The target is the tRNA threonylcarbamoyladenosine biosynthesis protein TsaE from a Thermotogota bacterium, a member of a protein family that takes part in a universal tRNA modification. The binder is a minibinder of 84 residues. Both the structures and the binding outcomes described here were computed, not measured.

Target sequence: MEGGRRAIEKLDDLDIEQLTEFGAIMGRLAYPSLNLLLVGDLGSGKTTFTKGFARGLGVDERLVRSPSFALMYIYPGRLELVHVDLYRLKDTAEIFYSGILDYFDSENGVLVIEWADKLGDDLPENWVKIRFTVKDPHHRELFLEGKGEREKEYIQKSVEVFRIAKKTREAG

Starting design: MKIFKILNRLIKHYKKYDKDFRKKMLKIKKKIKKEVKKNKKKGKKDKMAVEISVKFKDKDGKKKIKITIKITFGDDEYEVQFEI

Folding the sequences together gives this model.
């Protein structure tokens, strides 16, 4: 196989506190135009991660909720956080009228999309994807994949910071 | 400042779908401006969230799209709702 390779990282056996912490690290390291795609079953930890991510951006994480009835949530922070959940999407016109396409590659913002597969060919060219897998009721496994050079570096740095922080806590 | 950028973007996007939208949002924006000033004097942080719901409905052979925009600022909540 001679094609280019995407960065792939794996984090095993994260509990709720570690999942929130990893989200916060990624939020602190986030950059304008980041497109973050969250994939996983209901209850897999996507919202827990997103609350951490929002905290890392300086958003009050208590304001962050699962978008159960809304298509899209917008929060001001260090970067503008646009959180979209396409789980209940029935008609692509909902995407158009939501204004979500105006937030792709935004100079001042970050886009977090749950169930992004529903965008089809409308996916942005560069993205960071996190797949959440339930290991047991209290632990999750994350697979991270990046498309784009900045996205690959972002994943690598985020994981590095998390692993260092994990070792520091265990040593104390 | 970022709060008002978000509100202005909502106005730009939705004013073409509802003739009263800009007026409703400017009223909300004015109320939020007053609260931002109060928060600054008290050393409080501004906390805002915007929620957008877009629901597609078929009724009597005609498609309707209901849009609900809810804005939470501090303890206050504002809502603008219309159909296309």
């Amino acid at each position: 196989m001679e094609g280019g390779r995407r960065a792939i990282e794996k984090l095993d056996d994260l509990d709720i506190e570690q999942l929130t912490e990893f989200g916060a690290i990624m939020g602190r390291l986030a950059y304008p135009s980041l497109n973050l795609l969250l994939v996983g079953d209901l209850g897999s930890g996507k919202t827990t991660f997103t609350k951490g991510f929002a905290r890392g951006l300086g958003v009050d994480e208590r304001l962050v909720r699962s978008p159960s009835f809304a298509l899209m949530y917008i929060y001001p922070g260090r970067l503008e956080l646009v959180h979209v959940d396409l789980y209940r999407l029935k008609d692509t016109a909902e995407i158009f009228y939501s204004g979500i396409l105006d937030y792709f590659d935004s100079e001042n913002g970050v886009l977090v999309i749950e169930w992004a597969d529903k965008l089809g060919d409308d996916l942005p060219e560069n993205w960071v994807k996190i797949r959440f897998t339930v290991k047991d009721p209290h632990h999750r496994e994350l697979f991270l994949e990046g498309k784009g050079e900045r996205e690959k570096e972002y994943i690598q740095k985020s994981v590095e910071v998390f692993r260092i922080a994990k070792k520091t806590r265990e040593a104390g | 400042m970022k709060i008002f950028k978000i509100l202005n973007r909502l106005i730009k996007h939705y004013k073409k779908y509802d003739k009263d939208f800009r007026k409703k949002m400017l009223k909300i924006k004015k109320k939020i401006k007053k609260e931002v000033k109060k928060n600054k004097k008290k050393g409080k942080k501004d906390k805002m969230a915007v929620e957008i719901s877009v629901k597609f409905k078929d009724k009597d052979g005609k498609k309707k799209i209901k849009i609900t925009i809810k804005i939470t600022f501090g303890d206050d909540e504002y809502e603008v709702q219309f159909e296309i």

In the model, the starting design met the target through its first helix and first strand. The strand ran alongside a target strand: binder Val50 and Ile52 formed backbone-to-backbone hydrogen bonds with target Ile74, Leu71 and Met72. On the helix, binder Ile6 lay against target Ile74, Pro76 and Glu80, and Arg9 formed a salt bridge with Glu80. Target Tyr97 was a hub, touched by binder Tyr14, Tyr17, Val54, Ile65, Ile67 and Ile84. This design was the first parent sequence.

## K5R/I6P

Both mutations lay on helix 1. Binder Lys5 made only slight contact with target Asn108, while Ile6 covered Ile74, Pro76 and Glu80. The double mutation was predicted to weaken binding to the target, and the parent sequence was kept. Arg5 now rested on Asn108, but Pro6 retained only Ile74, and binder Lys2 lost its hydrogen bonds to the backbone of Gly77 and Arg78. Proline is smaller than isoleucine, so lost nonpolar contact may have contributed.

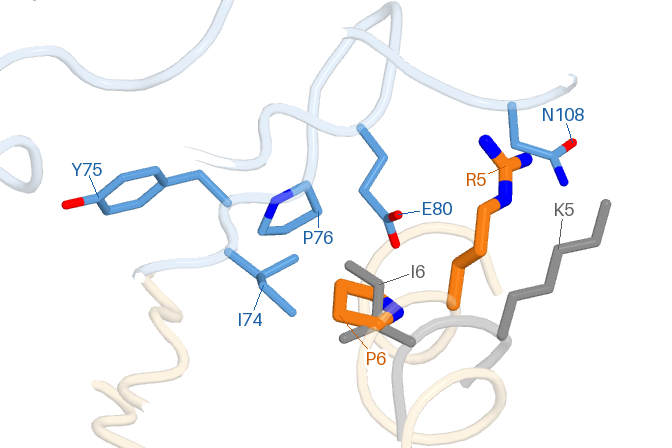
Close-up of I6P and K5R near target residues Ile74, Tyr75, Pro76, Glu80 and Asn108, with the old side chains in gray, the new ones in orange and the target's residues in blue. Throughout, dashed lines are the polar contacts of just the one model drawn; only those that persist from model to model count as bonds in the text.

## I11L/M48W/A49V

Binder Ile11, on helix 1, had no steady contact with the target. On strand 1, Met48 lay against target Pro76 and Ala49 against Tyr75. Taken on its own, this mutant was predicted to bind about as tightly as the parent sequence, which stayed in place. Trp48 reached Ile74, Tyr75 and Pro76, and Val49 added Leu63, but binder Lys47 lost its salt bridge with Asp60. The gains and losses may have offset each other.

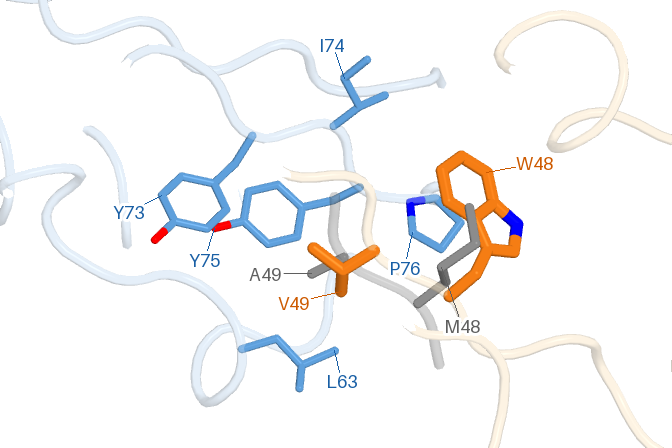
Close-up of M48W and A49V near target residues Leu63, Tyr73, Ile74, Tyr75 and Pro76.

## H13K/M48W

Binder His13, on helix 1, hydrogen-bonded to the backbone of target Tyr97 and touched Gly99; Met48 again covered Pro76. According to the prediction, the double mutation made the binder worse at holding the target, so neither change was carried forward. Lys13 gained a salt bridge with Asp102 but lost the bond to the Tyr97 backbone, while Trp48 made the same broad contacts as before. The new charge pair may not have repaid the lost hydrogen bond.

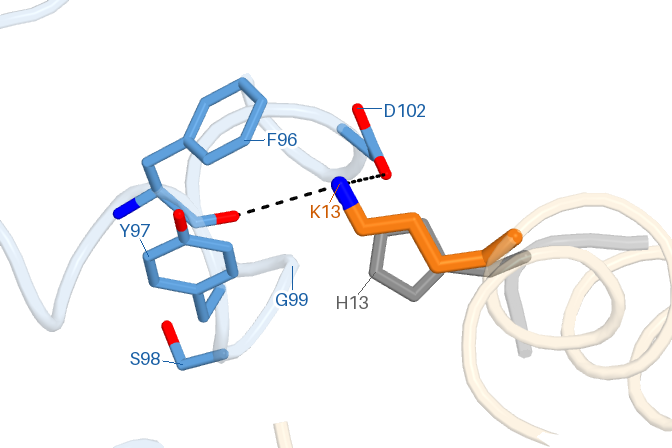
Close-up of H13K near target residues Phe96, Tyr97, Ser98, Gly99 and Asp102.

## A49M/I65M

Binder Ala49 sat against target Tyr75, and Ile65, on strand 2, against Tyr97. The pair of mutations was predicted to be neutral for binding, and the parent sequence remained unchanged. Met49 extended to Arg65 and Tyr73, and Met65 still covered Tyr97. Both sites stayed nonpolar, which may be why little changed.

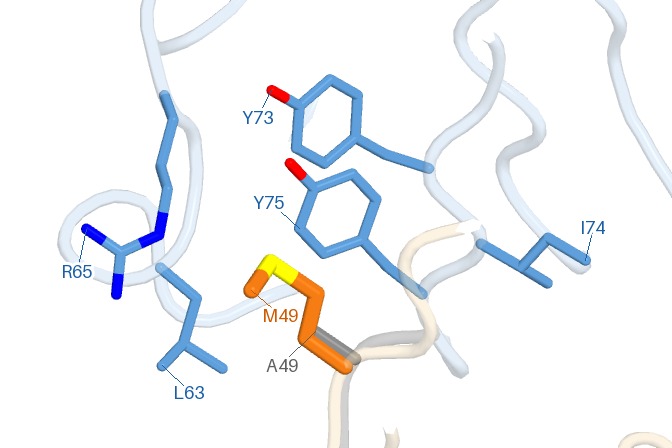
Close-up of A49M near target residues Leu63, Arg65, Tyr73, Ile74 and Tyr75.

## K5R/I6P/M48W

This mutant joined the earlier helix pair to the strand mutation M48W. The old residues were again Lys5, close to target Asn108; Ile6, on Ile74, Pro76 and Glu80; and Met48, on Pro76. Following the three mutations, the target was predicted to be bound better than by the parent sequence, and all three were carried forward. Arg5 packed against Asn108, Pro6 touched Ile74 and Glu80 and made a backbone hydrogen bond to Tyr103, and Trp48 spanned Ile74, Tyr75 and Pro76. Because the helix pair without Trp48 had been predicted to do worse, the tryptophan appears to have made the difference here, perhaps through its large aromatic surface.

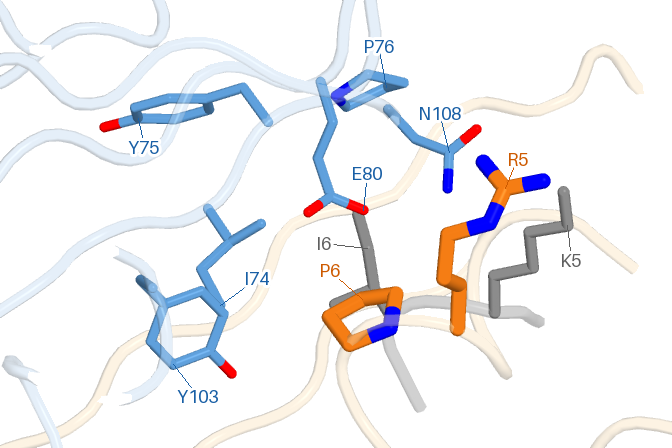
Close-up of I6P and K5R in the triple mutant, near target residues Ile74, Tyr75, Pro76, Glu80, Tyr103 and Asn108.

## H13F/E51H/I52M

In the new parent sequence, binder His13 touched target Gly99 and hydrogen-bonded to Asp102. On strand 1, Glu51 lay on Ala70 and Tyr73, and Ile52 on Met72 and Ile74. Introduced together, the mutations gave a predicted affinity that was compromised, and none was kept. Phe13 covered Tyr97, Gly99 and Asp102, His51 kept only Tyr73, and Met52 shifted toward Leu71 and Ser98. Phenylalanine cannot replace a polar bond to Asp102, which is one possible reason among three changes.

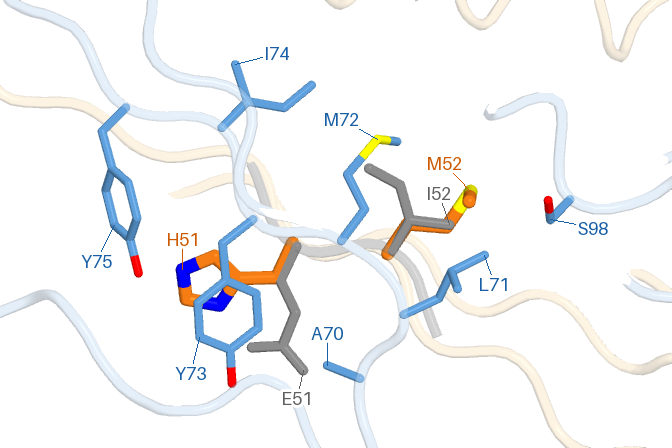
Close-up of I52M and E51H near target residues Ala70, Leu71, Met72, Tyr73, Ile74, Tyr75 and Ser98.

## R9E/L10V/S53N

On helix 1, binder Arg9 packed against target Tyr103 and hydrogen-bonded to Ser106, and Leu10 also covered Tyr103. Ser53, on strand 1, only grazed Phe69, Ala70 and Leu71. The triple mutation was predicted to weaken binding to the target severely, and the parent sequence was retained. Glu9 and Val10 had little left of Tyr103, although Asn53 gained a hydrogen bond to the backbone of Phe69. Reversing the charge at position 9, near acidic Glu80, is a likely contributor.

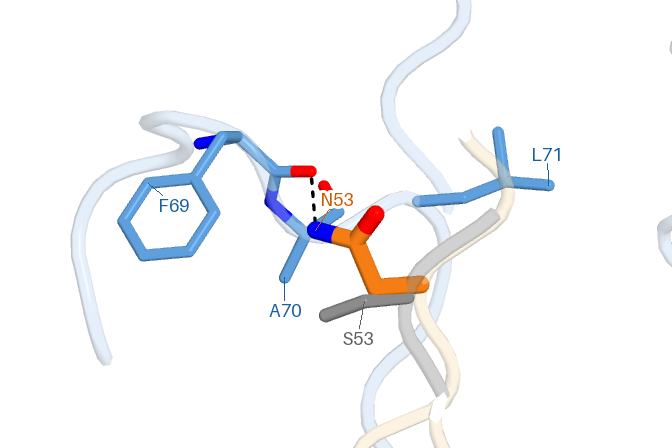
Close-up of S53N near target residues Phe69, Ala70 and Leu71.

## F56K/T68I

Binder Phe56, at the end of strand 1, packed against target Glu94, while Thr68, on strand 2, had no steady contact. Taken on its own, this mutant was predicted to bind about as tightly as the parent sequence, which was not replaced. Lys56 formed a salt bridge with Asp91, and Ile68 still touched nothing steadily. Elsewhere, Pro6 lost its backbone bond to Tyr103, which may have offset the new charge pair.

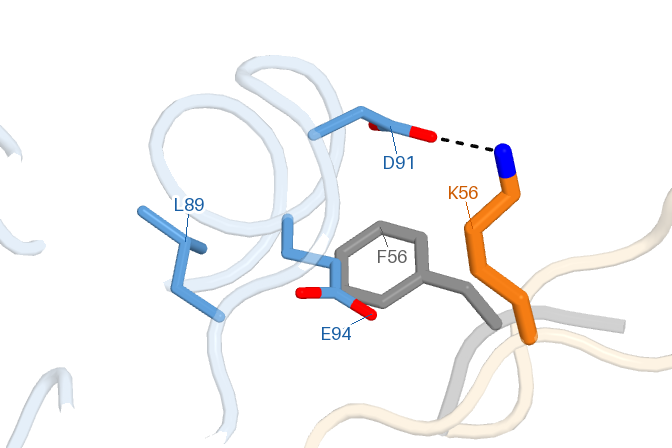
Close-up of F56K near target residues Leu89, Asp91 and Glu94.

## R5A/L10A

Binder Arg5 rested on target Asn108 and Leu10 on Tyr103. According to the prediction, the two mutations made the binder worse at holding the target, and both were dropped. Ala5 barely reached Glu80, and Ala10 had no steady contact, although Arg9 gained a salt bridge with Glu80. Both side chains had been cut short, so the loss of contact surface probably mattered.

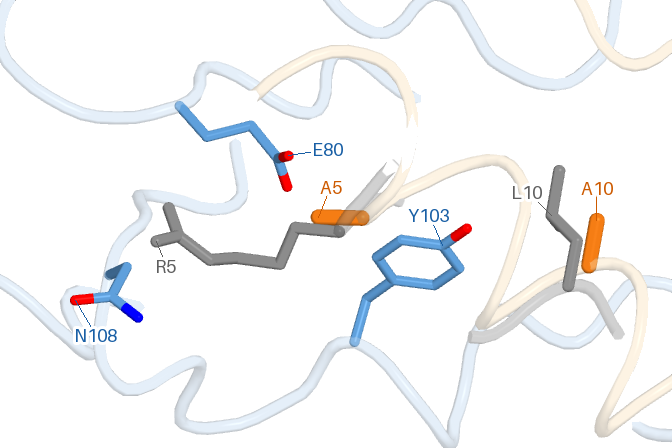
Close-up of R5A and L10A near target residues Glu80, Tyr103 and Asn108.

## P6V/I52A/S53G

Binder Pro6 touched target Ile74 and Glu80 and made a backbone hydrogen bond to Tyr103. Ile52 covered Met72 and Ile74, and Ser53 only brushed Phe69, Ala70 and Leu71. The combination was predicted to be highly unfavorable for binding, and the parent sequence stood. Val6 lost the bond to Tyr103, Ala52 lost Ile74, and Gly53 kept the same faint contacts as serine. The smaller side chain at position 52 may have left nonpolar surface uncovered.

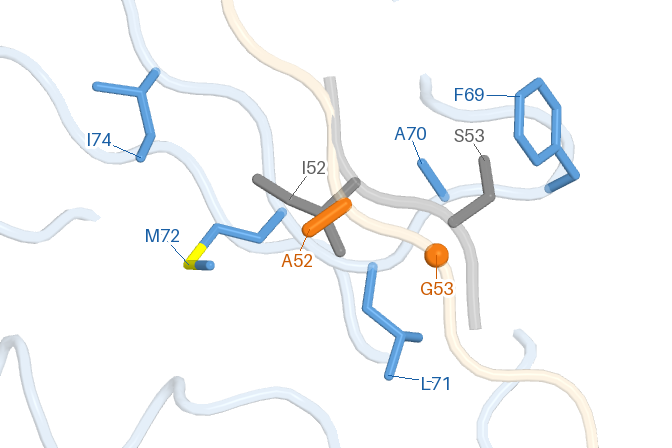
Close-up of I52A and S53G near target residues Phe69, Ala70, Leu71, Met72 and Ile74.

## P6Y/I52W/S53R

The same three positions were changed again, this time to larger residues; their starting contacts were those just described. Following these mutations, the target was predicted to be bound far worse than by the parent sequence, so none was adopted. Yet Tyr6 touched Ile74, Glu80, Val82 and Tyr103, Trp52 reached Met72, Ser98, Gly99 and Tyr103, and Arg53 packed on Ala70. The contacts, more numerous than before, do not explain the result.

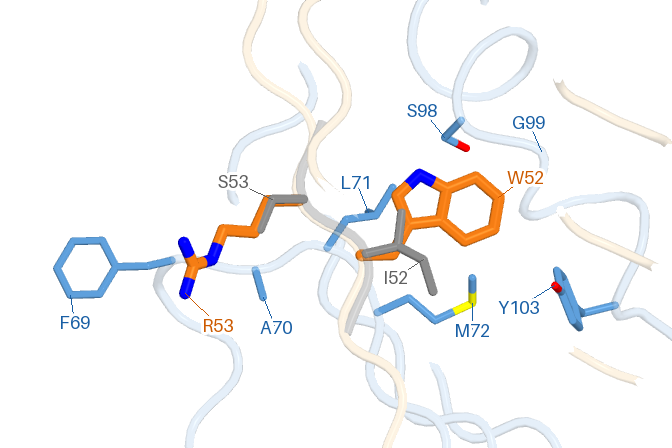
Close-up of I52W and S53R near target residues Phe69, Ala70, Leu71, Met72, Ser98, Gly99 and Tyr103.

## R5K/P6A/L10S

All three mutations were on helix 1, where binder Arg5 packed on target Asn108, Pro6 on Ile74 and Glu80, and Leu10 on Tyr103. Introduced together, they gave a predicted affinity that was badly compromised, and the parent sequence was kept. Lys5, Ala6 and Ser10 all made only marginal contact. Losing nonpolar surface at positions 6 and 10 is a plausible cause, though the two were not separated.

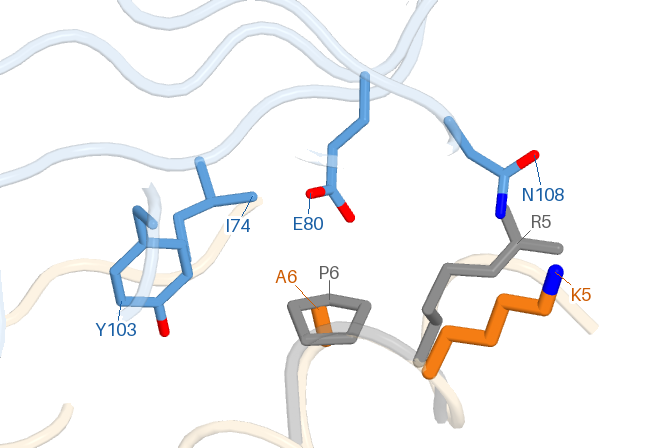
Close-up of P6A and R5K near target residues Ile74, Glu80, Tyr103 and Asn108.

## H13R/S53G/F56K

Binder His13 touched target Gly99 and hydrogen-bonded to Asp102, Ser53 grazed Phe69, Ala70 and Leu71, and Phe56 lay on Glu94. The triple mutation was predicted to strengthen binding to the target, and all three changes entered the parent sequence. Arg13 formed a salt bridge with Asp102 and a hydrogen bond to the backbone of Phe96; Lys56 paired with Asp91; Gly53 changed little. Arginine's two polar interactions may have helped, since Lys13 had earlier made the salt bridge without a backbone bond.

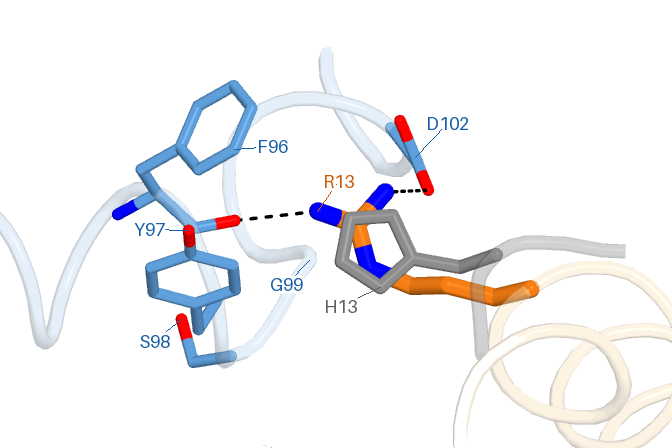
Close-up of H13R near target residues Phe96, Tyr97, Ser98, Gly99 and Asp102.

## Y17K/D46N/E51K

Binder Tyr17, on helix 1, packed on target Tyr97; Asp46, in the loop before strand 1, barely met Pro76; and Glu51 lay on Tyr73. Taken on its own, this mutant was predicted to bind less tightly than the parent sequence, which was left as it was. Lys17 and Asn46 had no steady contact, while Lys51 touched Phe69 and Tyr73. Loss of the aromatic contact with Tyr97 may have contributed.

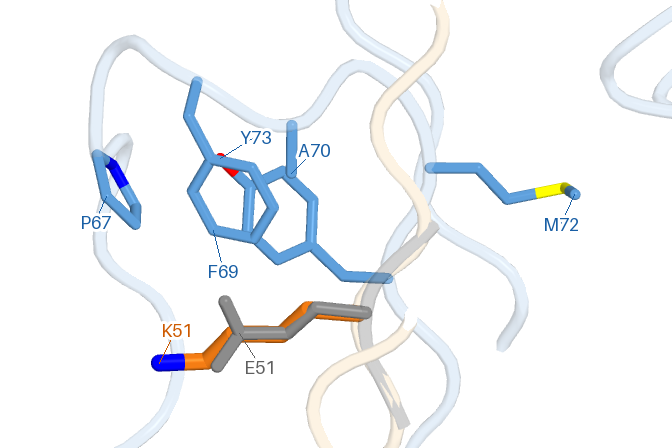
Close-up of E51K near target residues Pro67, Phe69, Ala70, Met72 and Tyr73.

## P6I/W48E/I52F

Binder Pro6 now rested on target Ile74 alone, Trp48 covered Ile74, Tyr75 and Pro76, and Ile52 covered Met72 and Ile74. According to the prediction, these mutations made the binder far worse at holding the target, and they were discarded. Ile6 regained Pro76 and Glu80, Phe52 exchanged Ile74 for Ser98, and Glu48 kept only Pro76. Putting a charge in place of a large aromatic residue on this mostly nonpolar patch is a likely contributor.

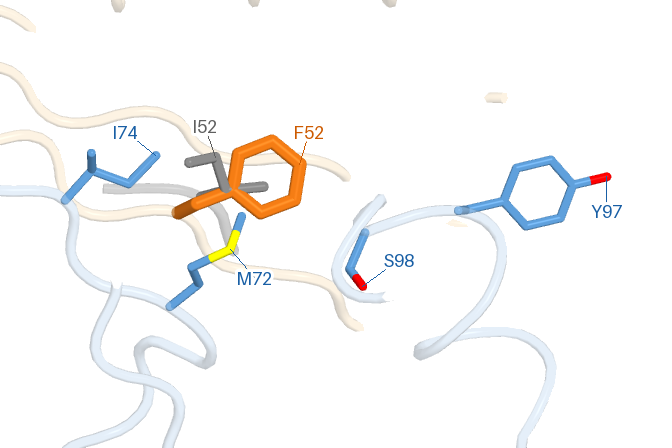
Close-up of I52F near target residues Met72, Ile74, Tyr97 and Ser98.

## E51K/V54E/I65S

Binder Glu51 lay on target Tyr73, Val54 on Glu94 and Ser98, and Ile65 on Tyr97. The combination was predicted to be highly unfavorable for binding, and the parent sequence persisted. Lys51 kept Tyr73, Glu54 kept only Glu94, and Ser65 lost Tyr97. Placing one acid against another at position 54 probably caused repulsion.

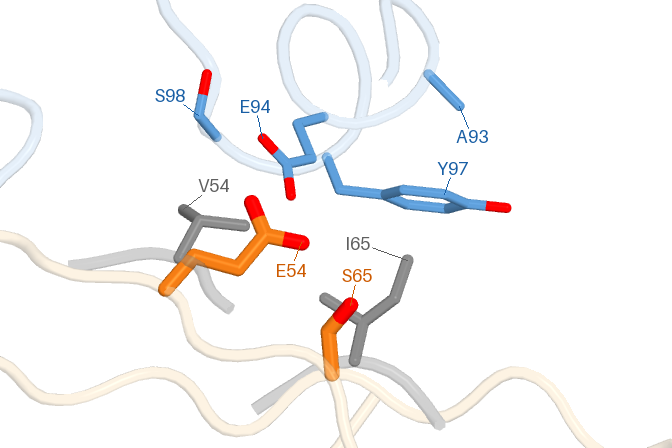
Close-up of V54E and I65S near target residues Ala93, Glu94, Tyr97 and Ser98.

## A49V/K55R

Both mutations were on strand 1, where binder Ala49 packed on target Tyr75 and Lys55 barely touched Glu94. Following them, the target was predicted to be bound better than by the parent sequence, and both were carried forward. Val49 covered Arg65 and Tyr75. Arg55 formed a salt bridge with Glu94 and a hydrogen bond to the backbone of Arg88, despite lying near the like charge of Lys90. The new charge pair may have helped, but the two mutations were not tested apart.

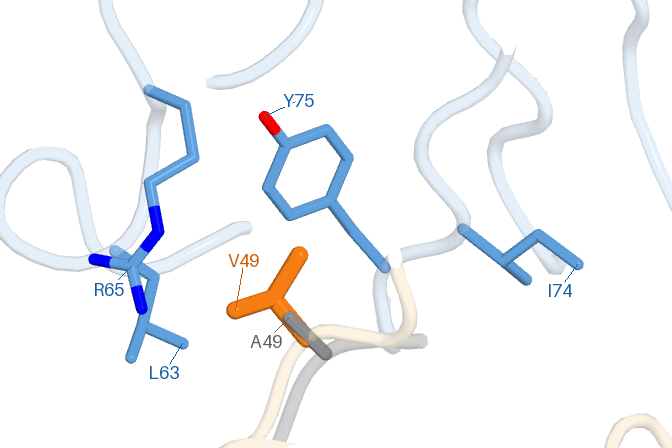
Close-up of A49V near target residues Leu63, Arg65, Ile74 and Tyr75.

## The final design

This last parent sequence was the best overall, predicted to bind far better than the starting design. It carried K5R, I6P, H13R, M48W, A49V, S53G, K55R and F56K.

Final design: MKIFRPLNRLIKRYKKYDKDFRKKMLKIKKKIKKEVKKNKKKGKKDKWVVEIGVRKKDKDGKKKIKITIKITFGDDEYEVQFEI

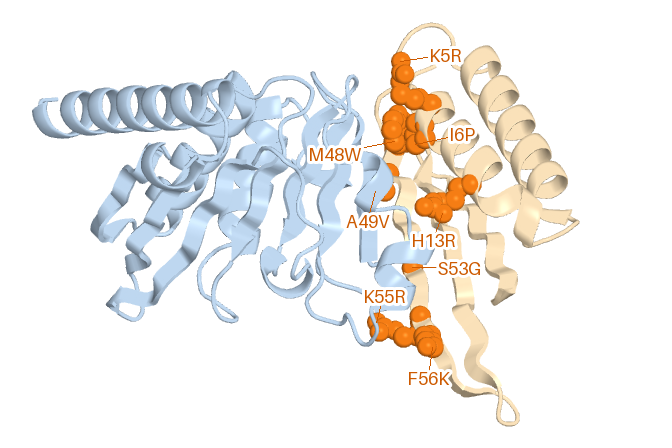
The whole final complex, with the target in pale blue, the binder in pale orange and the side chains that differ from the starting design shown as orange spheres.

## What this target wants from a binder

The predictions favor a binder that pairs its first strand with the target strand around Leu71 to Ile74 and lays its first helix beside Glu80, Tyr97 and Tyr103.

On the strand, position 52 seems to want isoleucine: methionine, alanine, tryptophan and phenylalanine all appeared in losing combinations, though never alone. Tryptophan at 48 suited the nonpolar patch of Ile74, Tyr75 and Pro76, but its benefit depended on its companions. Position 49 accepted modest nonpolar residues. Glutamate at 51, near Arg65, is best kept, since histidine and lysine appeared only in weaker mutants. Basic residues at 55 and 56 can pair with Glu94 and Asp91.

On the helix, arginine is favored at 9, near Glu80, and at 13, where it did better than lysine or phenylalanine in the combinations tried. Leucine at 10 and an aromatic residue at 17 appear worth keeping against Tyr103 and Tyr97. Proline at 6 paid off only alongside Trp48, and every later replacement came in a losing combination.

The main things to avoid are acidic residues at 9, 48 and 54, and shortened side chains where the helix meets Tyr103. Contact counting is also a poor guide: the bulky P6Y/I52W/S53R mutant touched more of the target, yet was predicted to bind far worse.